# Fitting a helical minibinder to a YkgJ family protein

How does a small protein cover a greasy surface that is ringed with charges? That is the problem posed by this site on a YkgJ family cysteine cluster protein from the DPANN group, where aromatic and aliphatic side chains lie among acids, bases and loops with exposed backbone.

Target: MRHIPSGLCQLGWISCFGCCGHNFKDKETIAKAITKNTLEFHHHRRNNKSLVEFMNRHKDLRLAGICRNLVYDHKNGSIFCPLHPEQNKGKDHRIDHHYCDILHVCKTAFFYDLWDDKMKKDFIGFLRGKKKEGRLDWHSYSVGMANDSLLEEFEGLKWD

Starting binder, 72 residues: GDDPDDDGEDEEEKEELEEAFIAELKQYAKWFLEFLQDNDDLSEEDRPELLEAFLEFILDRIAAFLELIEYF

The predicted pose of the binder on its target:
Amino acid sequence: MRHIPSGLCQLGWISCFGCCGHNFKDKETIAKAITKNTLEFHHHRRNNKSLVEFMNRHKDLRLAGICRNLVYDHKNGSIFCPLHPEQNKGKDHRIDHHYCDILHVCKTAFFYDLWDDKMKKDFIGFLRGKKKEGRLDWHSYSVGMANDSLLEEFEGLKWD
Amino acid sequence: GDDPDDDGEDEEEKEELEEAFIAELKQYAKWFLEFLQDNDDLSEEDRPELLEAFLEFILDRIAAFLELIEYF
């Protein structure tokens, strides 16, 4: 099974969907798409439909630039994929989803995994600072991870 | 007998996946070189460990790709 090690996707206080789409629309449009996906997911669960049936419910891969399988967990305030191994006792159902790029690793995650503990902590502190200042939310985090702008900004500060 | 529709679609998908995967491997190598430039003060002791970590990452990607292509 492919190993994709990154804590950056689910930090507990913010979540990232940057690997689960492209050409992202604005925040409001994506929120509506995730809401729609979430309602469809709960409908499938209530009717005892399989995860395979859920992932194949539409022919189009994306809505508003994001994967049709992204759902919202209102209890924890996070955005997640129900096909992910963390949701399925280690089984990765994304392999069964014909159009998922499960091999993708973003540049920031690649660099983060190679950084030492101090640098990892500095990056998390950078993200927390941005959120505290109102300059980071779930949408801008995901876009900034997908286009490498957060990594570029962080590295600019490091050199100064 | 062959199933030309099934056979043709799988071959094109495999070729597209292979091309995308090769591009990803090249991208990882470029990112690793960039990382090394950003951390050019690595000790002689740290550099082999970093190279090993990168190679393990690449082998894991290859293994994951082989599992994916077998699905097709």

Every structure and binding outcome here is computed, and none is measured. Each step alters the working design, the best so far. Changed residues always belong to the binder, which meets the site with two helices, and their partners belong to the target. Residues 1 to 3 and those above 90, wherever mentioned, are the target's.

## E34K/E67A

Glu34 forms a salt bridge with Lys107 and rests against Phe111, while Glu67 hydrogen-bonds to the Met1 backbone. Does E34K/E67A help, hurt or do neither?

It hurts predicted binding. Neither new residue holds a contact. Lysine facing Lys107 is a plausible cause, though the lost hydrogen bond could contribute.

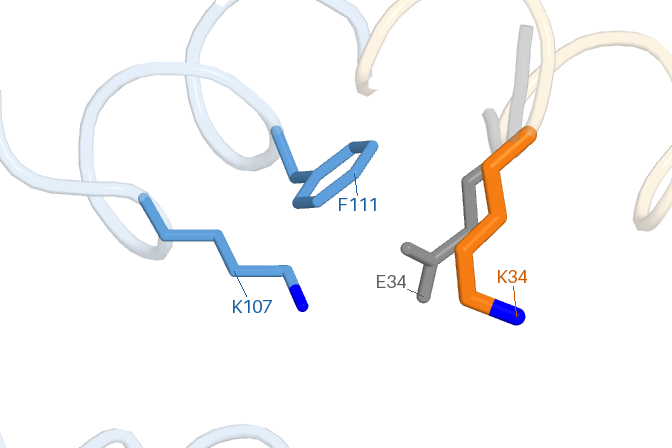
E34K beside the target's Lys107 and Phe111, with the old side chain gray, the new one orange and target residues blue. The close-ups each come from a single predicted structure, whose polar contacts are dashed; a bond that most other predictions lack is treated as absent in the text.

## F65L/F72A

Phe65 lies against Leu103, and the terminal Phe72 against His98. Does F65L/F72A tend to improve binding or spoil it?

Neither, in the prediction. Leu65 still reaches Leu103, while Ala72 lets go of the target. Neither ring seems essential.

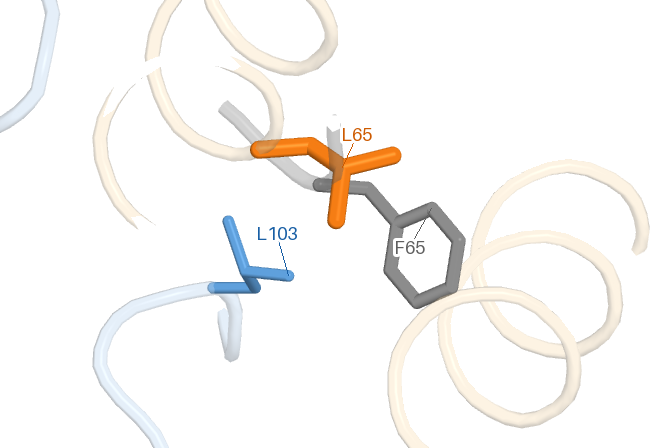
F65L beside the target's Leu103.

## W31F/R61V

Trp31 covers Cys106, Lys107 and Phe110, and Arg61 hydrogen-bonds to the Leu103 backbone. Is W31F/R61V harmful or helpful?

It is predicted to be roughly neutral. Phe31 keeps Lys107 and Phe110, and Val61 only grazes Leu103. New contacts elsewhere, including a hydrogen bond from the binder's Tyr71 to His98, may offset the losses.

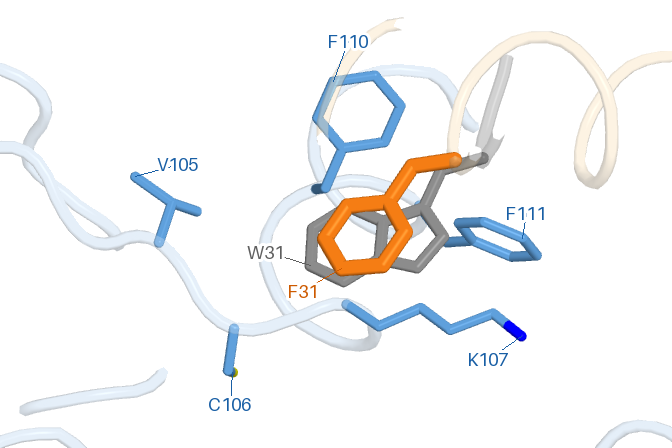
W31F near the target's Cys106, Lys107 and Phe110.

## Y28R/F32L/E34T

Tyr28 hydrogen-bonds to the Leu103 backbone and touches Val105 and Phe110. Phe32 meets Phe110 and Leu114, and Glu34 pairs with Lys107. Where does Y28R/F32L/E34T stand against the working design?

Far behind in predicted binding, with no reliable placement on the target. Putting a charge into a greasy patch while removing a ring and a salt bridge is probably too much, but the effects cannot be separated.

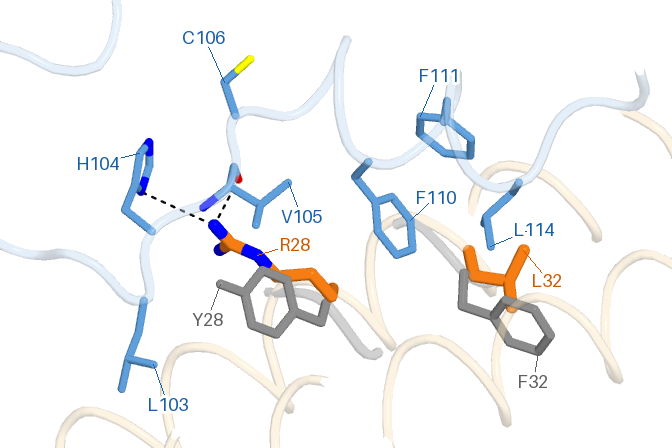
Y28R and F32L near the target's Leu103, Val105, Phe110 and Leu114.

## D38K/L68R

Asp38 sits near the like-charged Glu155, and Leu68 only brushes Leu103. What happens to binding with D38K/L68R?

Predicted binding increases, and both changes are carried forward. Lys38 forms a salt bridge with Glu155, despite lying near Lys107, and Arg68 hydrogen-bonds to the Cys100 backbone. Relieving repulsion and reaching the loop could each explain the gain.

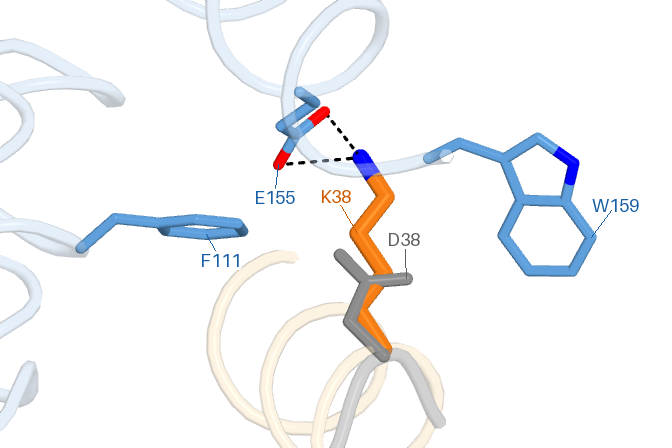
D38K near the target's Phe111, Glu155 and Trp159.

## E24K/W31Y

Glu24 hydrogen-bonds to His104 but lies close to the acidic Asp101. Trp31 spans Cys106, Lys107 and Phe110. How would you characterise E24K/W31Y?

As neutral: modelled binding is about the same, and the working design stays. Lys24 pairs with Asp101, while Tyr31 loses Cys106. A gain and a loss may cancel, or both may be small.

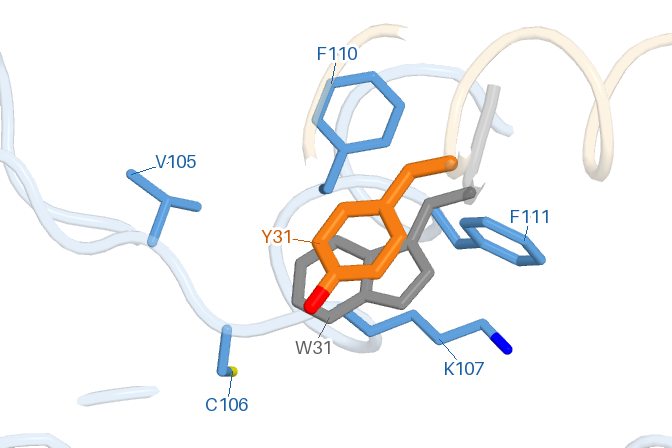
W31Y near the target's Cys106, Lys107 and Phe110.

## W31S/E34Y/F72N

Trp31 and Glu34 both engage Lys107 and touch Phe110 and Phe111 respectively. Phe72 now hardly reaches His98. Does W31S/E34Y/F72N help or hurt?

It hurts badly in the prediction, leaving no trustworthy bound arrangement. Since alanine was tolerated at 72, suspicion falls on the loss of the large ring and the acid around Lys107.

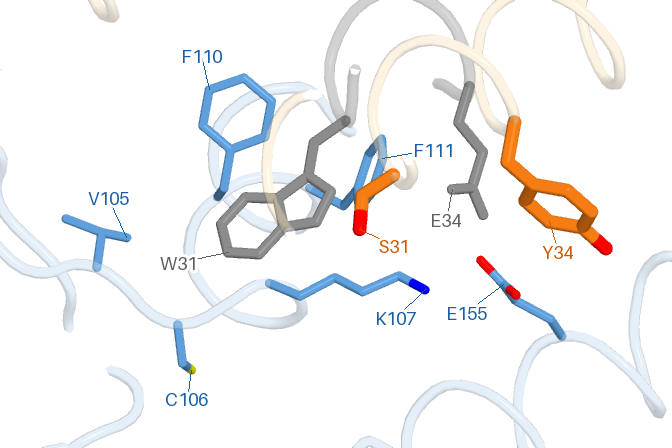
W31S and E34Y near the target's Lys107, Phe110 and Phe111.

## F32Y/F35Y/K38E

Phe32 contacts Phe110 and Leu114, Phe35 nestles among Phe111, Leu114 and Trp115, and Lys38 pairs with Glu155. Is F32Y/F35Y/K38E likely to improve binding or spoil it?

It is predicted to spoil it severely. Tyr32 loses Leu114, Tyr35 keeps its neighbours, and Glu38 faces Glu155 with the same charge. That repulsion may add to the cost of bringing hydroxyls into a nonpolar patch.

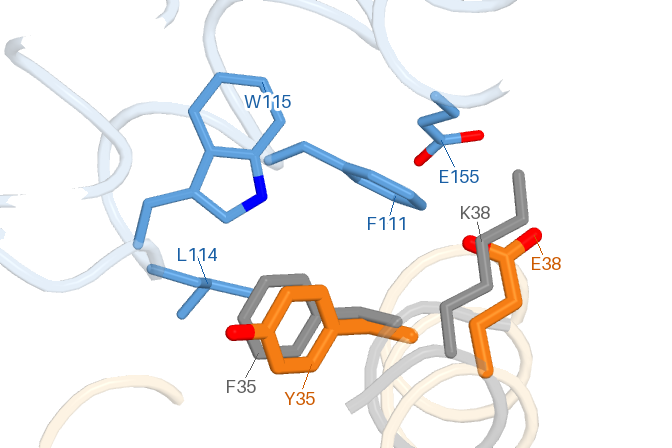
F35Y and K38E near the target's Phe111, Leu114, Trp115 and Glu155.

## E34M/L50D

Glu34 holds Lys107 and leans on Phe111, while Leu50 sits at the edge of Leu114. Is E34M/L50D helpful or harmful?

Very harmful, as modelled, and the binder finds no dependable position. Methionine cannot form the salt bridge, and aspartate brings charge beside a greasy residue, perhaps also unsettling the binder's fold. Either could be responsible.

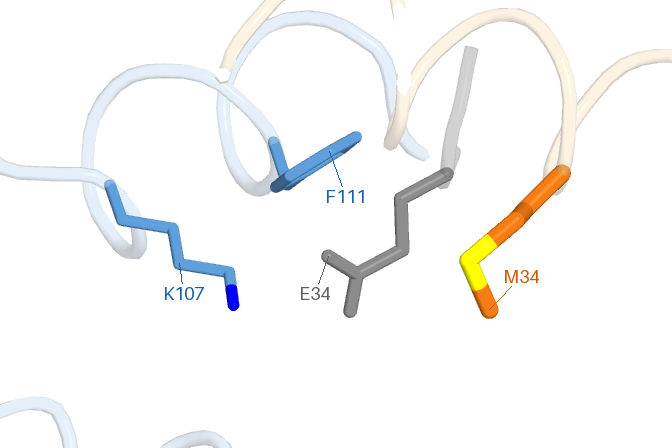
E34M beside the target's Lys107 and Phe111.

## W31F/A64V

Trp31 lies across Cys106, Lys107 and Phe110, and little Ala64 touches Leu103. Is W31F/A64V ahead of the working design or behind it?

Level with it in predicted binding. Phe31 again gives up Cys106, while Val64 adds Arg2. A smaller aromatic ring appears adequate at 31.

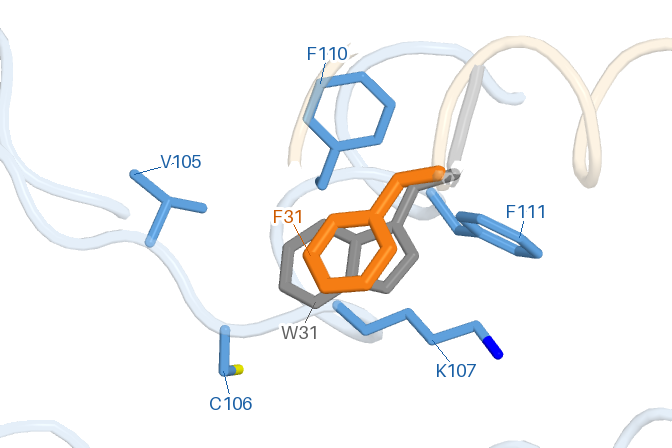
W31F near the target's Val105, Cys106, Lys107 and Phe110.

## A20N/A64L

Ala20 has no lasting partner, and Ala64 reaches just Leu103. What does A20N/A64L do to binding?

Computed binding rises, and the pair joins the working design. Asn20 remains unengaged, but Leu64 fits against Ile95, Ile102 and Leu103, and the binder's Arg68 gains backbone hydrogen bonds to Arg94 and His97. Leucine probably fills a hydrophobic space that alanine and valine cannot span, although it is not tested alone.

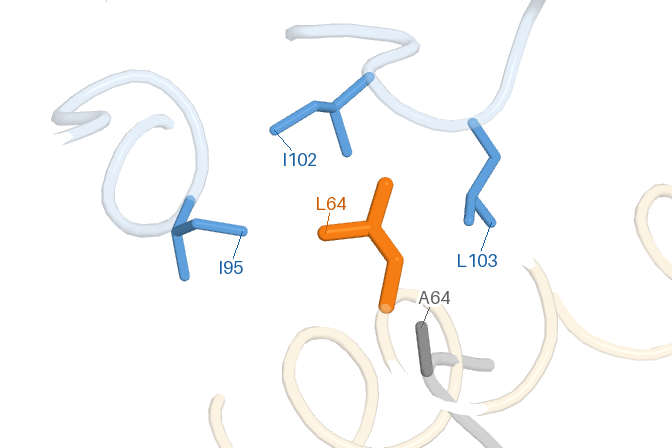
A64L among the target's Ile95, Ile102 and Leu103.

## F54H/E67R

Phe54 rests on Phe110, and Glu67 now lies along Ile95. Is F54H/E67R favourable or unfavourable?

Neither, as predicted binding is essentially unaltered. Both new residues keep the same partners. Histidine still offers a flat ring, and position 67 seems to use the length of its side chain more than the charge.

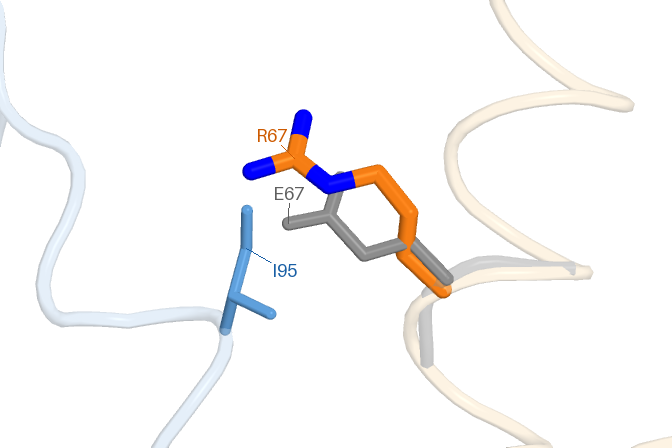
E67R beside the target's Ile95.

## E24K/D46E/Y71S

Glu24 remains near Asp101, Asp46 has no stable partner, and Tyr71 skims Ile95 and Asp96. How would you rate E24K/D46E/Y71S?

It helps predicted binding, so all three changes are kept. Lys24 forms a salt bridge with Asp101 and touches Leu103, and Glu46 stays unengaged. Ser71 hydrogen-bonds to His98 and the Ile95 backbone, suggesting that a short side chain suits this loop. E24K brought no net gain alongside W31Y, so its share is uncertain.

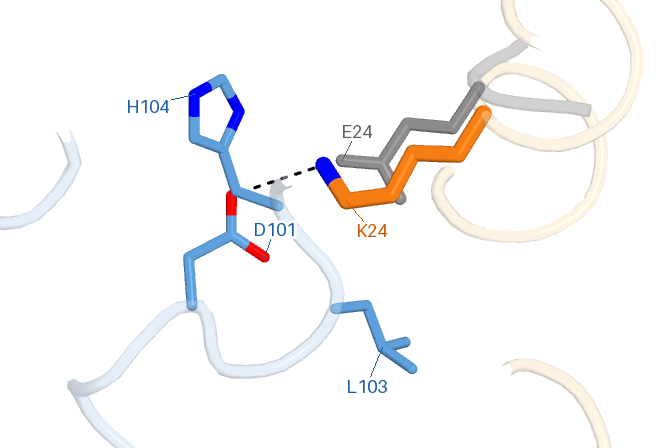
E24K near the target's Asp101, Leu103 and His104.

## K38S/A53T

Lys38 pairs with Glu155 while lying near Lys107, and Ala53 scarcely meets Leu114. Does K38S/A53T improve binding or spoil it?

It seems to do neither in the prediction, and is not kept. Ser38 leaves the target, while Thr53 settles against Leu114. Perhaps that compensates, or perhaps avoiding an acid at 38 matters more than making a salt bridge.

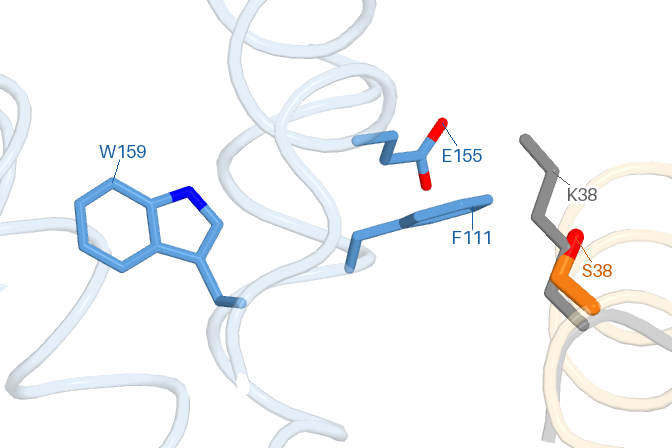
K38S near the target's Phe111, Glu155 and Trp159.

## W31E/F65L/R68S

Trp31 now covers Val105, Cys106, Lys107 and Phe110, and Phe65 touches Leu103. Arg68 hydrogen-bonds to the backbone of Arg94, Ile95, His97 and Cys100. Is W31E/F65L/R68S harmful or helpful?

Harmful, by prediction. Glu31 retains only Lys107 and Phe110, Leu65 hardly reaches Leu103, and Ser68 loses the backbone bonds. F65L was tolerated earlier, so the missing tryptophan and arginine are the likelier causes.

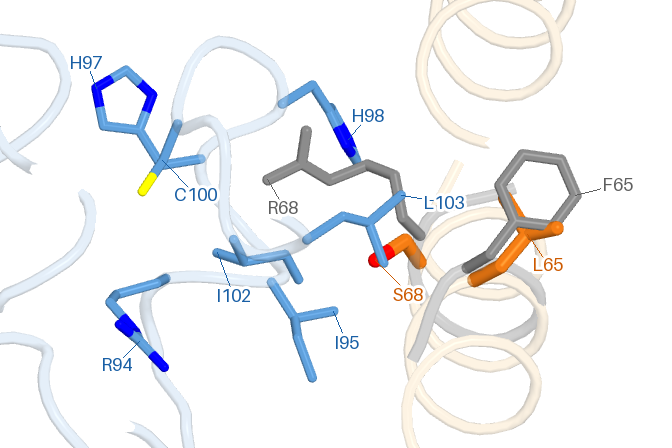
R68S and F65L near the target's Arg94, Ile95, His97, Cys100 and Leu103.

## F54K/D60N

Phe54 contacts Phe110, while Asp60 lies against Met1 and Arg2 and hydrogen-bonds to the Arg2 backbone. Where does F54K/D60N stand?

Behind the working design in modelled binding. Lys54 touches Phe110 and Leu114 and gains a salt bridge with Asp113, but Asn60 only grazes Arg2 and His3. The binder's Arg61 also loses its bond to Leu103. The new ion pair apparently cannot repay the lost ring and hydrogen bonds.

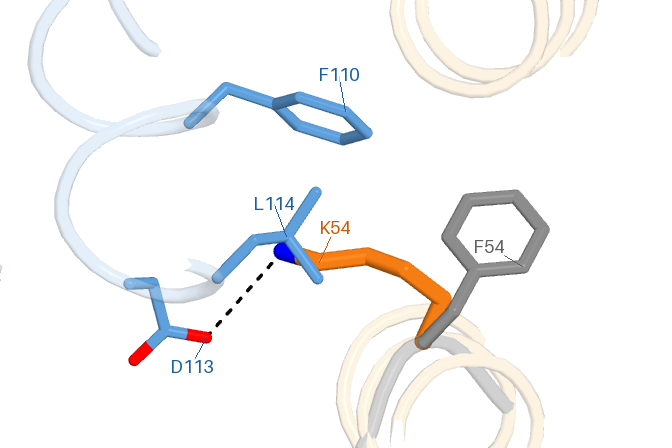
F54K near the target's Phe110, Asp113 and Leu114.

## K38Q/F57G

Lys38 pairs with Glu155, and Phe57 presses against Val105 and Phe110. What happens with K38Q/F57G?

Predicted binding decreases. Gln38 merely brushes Phe111 and Glu155, and Gly57 makes no lasting contact. Serine was tolerated at 38, which points toward glycine: it removes a hydrophobic ring and tends to weaken helices.

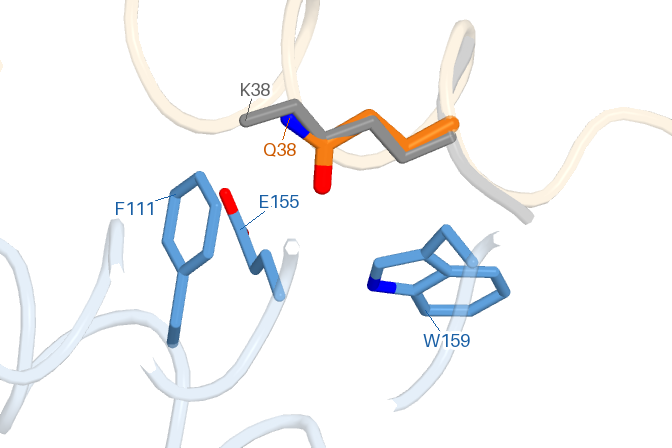
K38Q near the target's Phe111, Glu155 and Trp159.

## What does this target want?

The best design carries A20N/E24K/D38K/D46E/A64L/L68R/Y71S. It is predicted to bind far better than the start, with a confidently modelled interface.

Final binder: GDDPDDDGEDEEEKEELEENFIAKLKQYAKWFLEFLQKNDDLSEEERPELLEAFLEFILDRIALFLERIESF

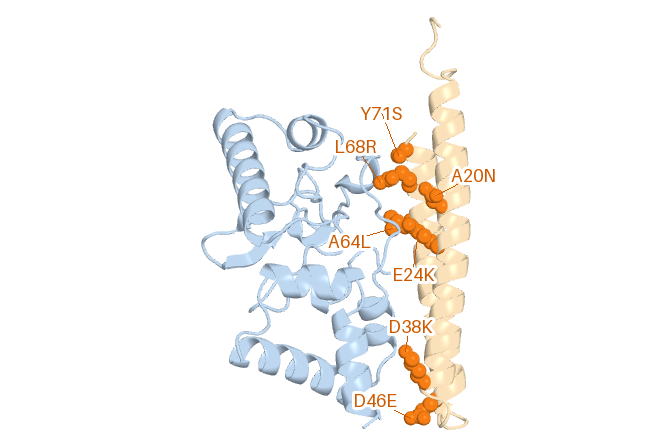
The final complex, with the target pale blue, the binder pale orange and side chains that differ from the start as orange spheres.

The predictions favour a hydrophobic centre. The binder's Trp31, Phe32, Phe35, Phe54 and Phe57 cover the target's Val105, Phe110, Phe111, Leu114 and Trp115, while Tyr28 bonds to the Leu103 backbone. Smaller rings are tolerated at 31, as is histidine at 54.

At the target's loop, the predictions favour leucine at 64 against Ile95, Ile102 and Leu103, arginine at 68 to reach backbone carbonyls, and a small hydrogen-bonding residue at 71. Around the rim they favour an acid at 34 facing Lys107, lysine at 24 facing Asp101, and lysine or serine at 38 near Glu155. Positions 65, 67 and 72 look permissive.

They disfavour trading central rings for charged or tiny side chains, removing Glu34, and placing an acid opposite Glu155. Because every step combines changes, these preferences for individual positions remain inferences.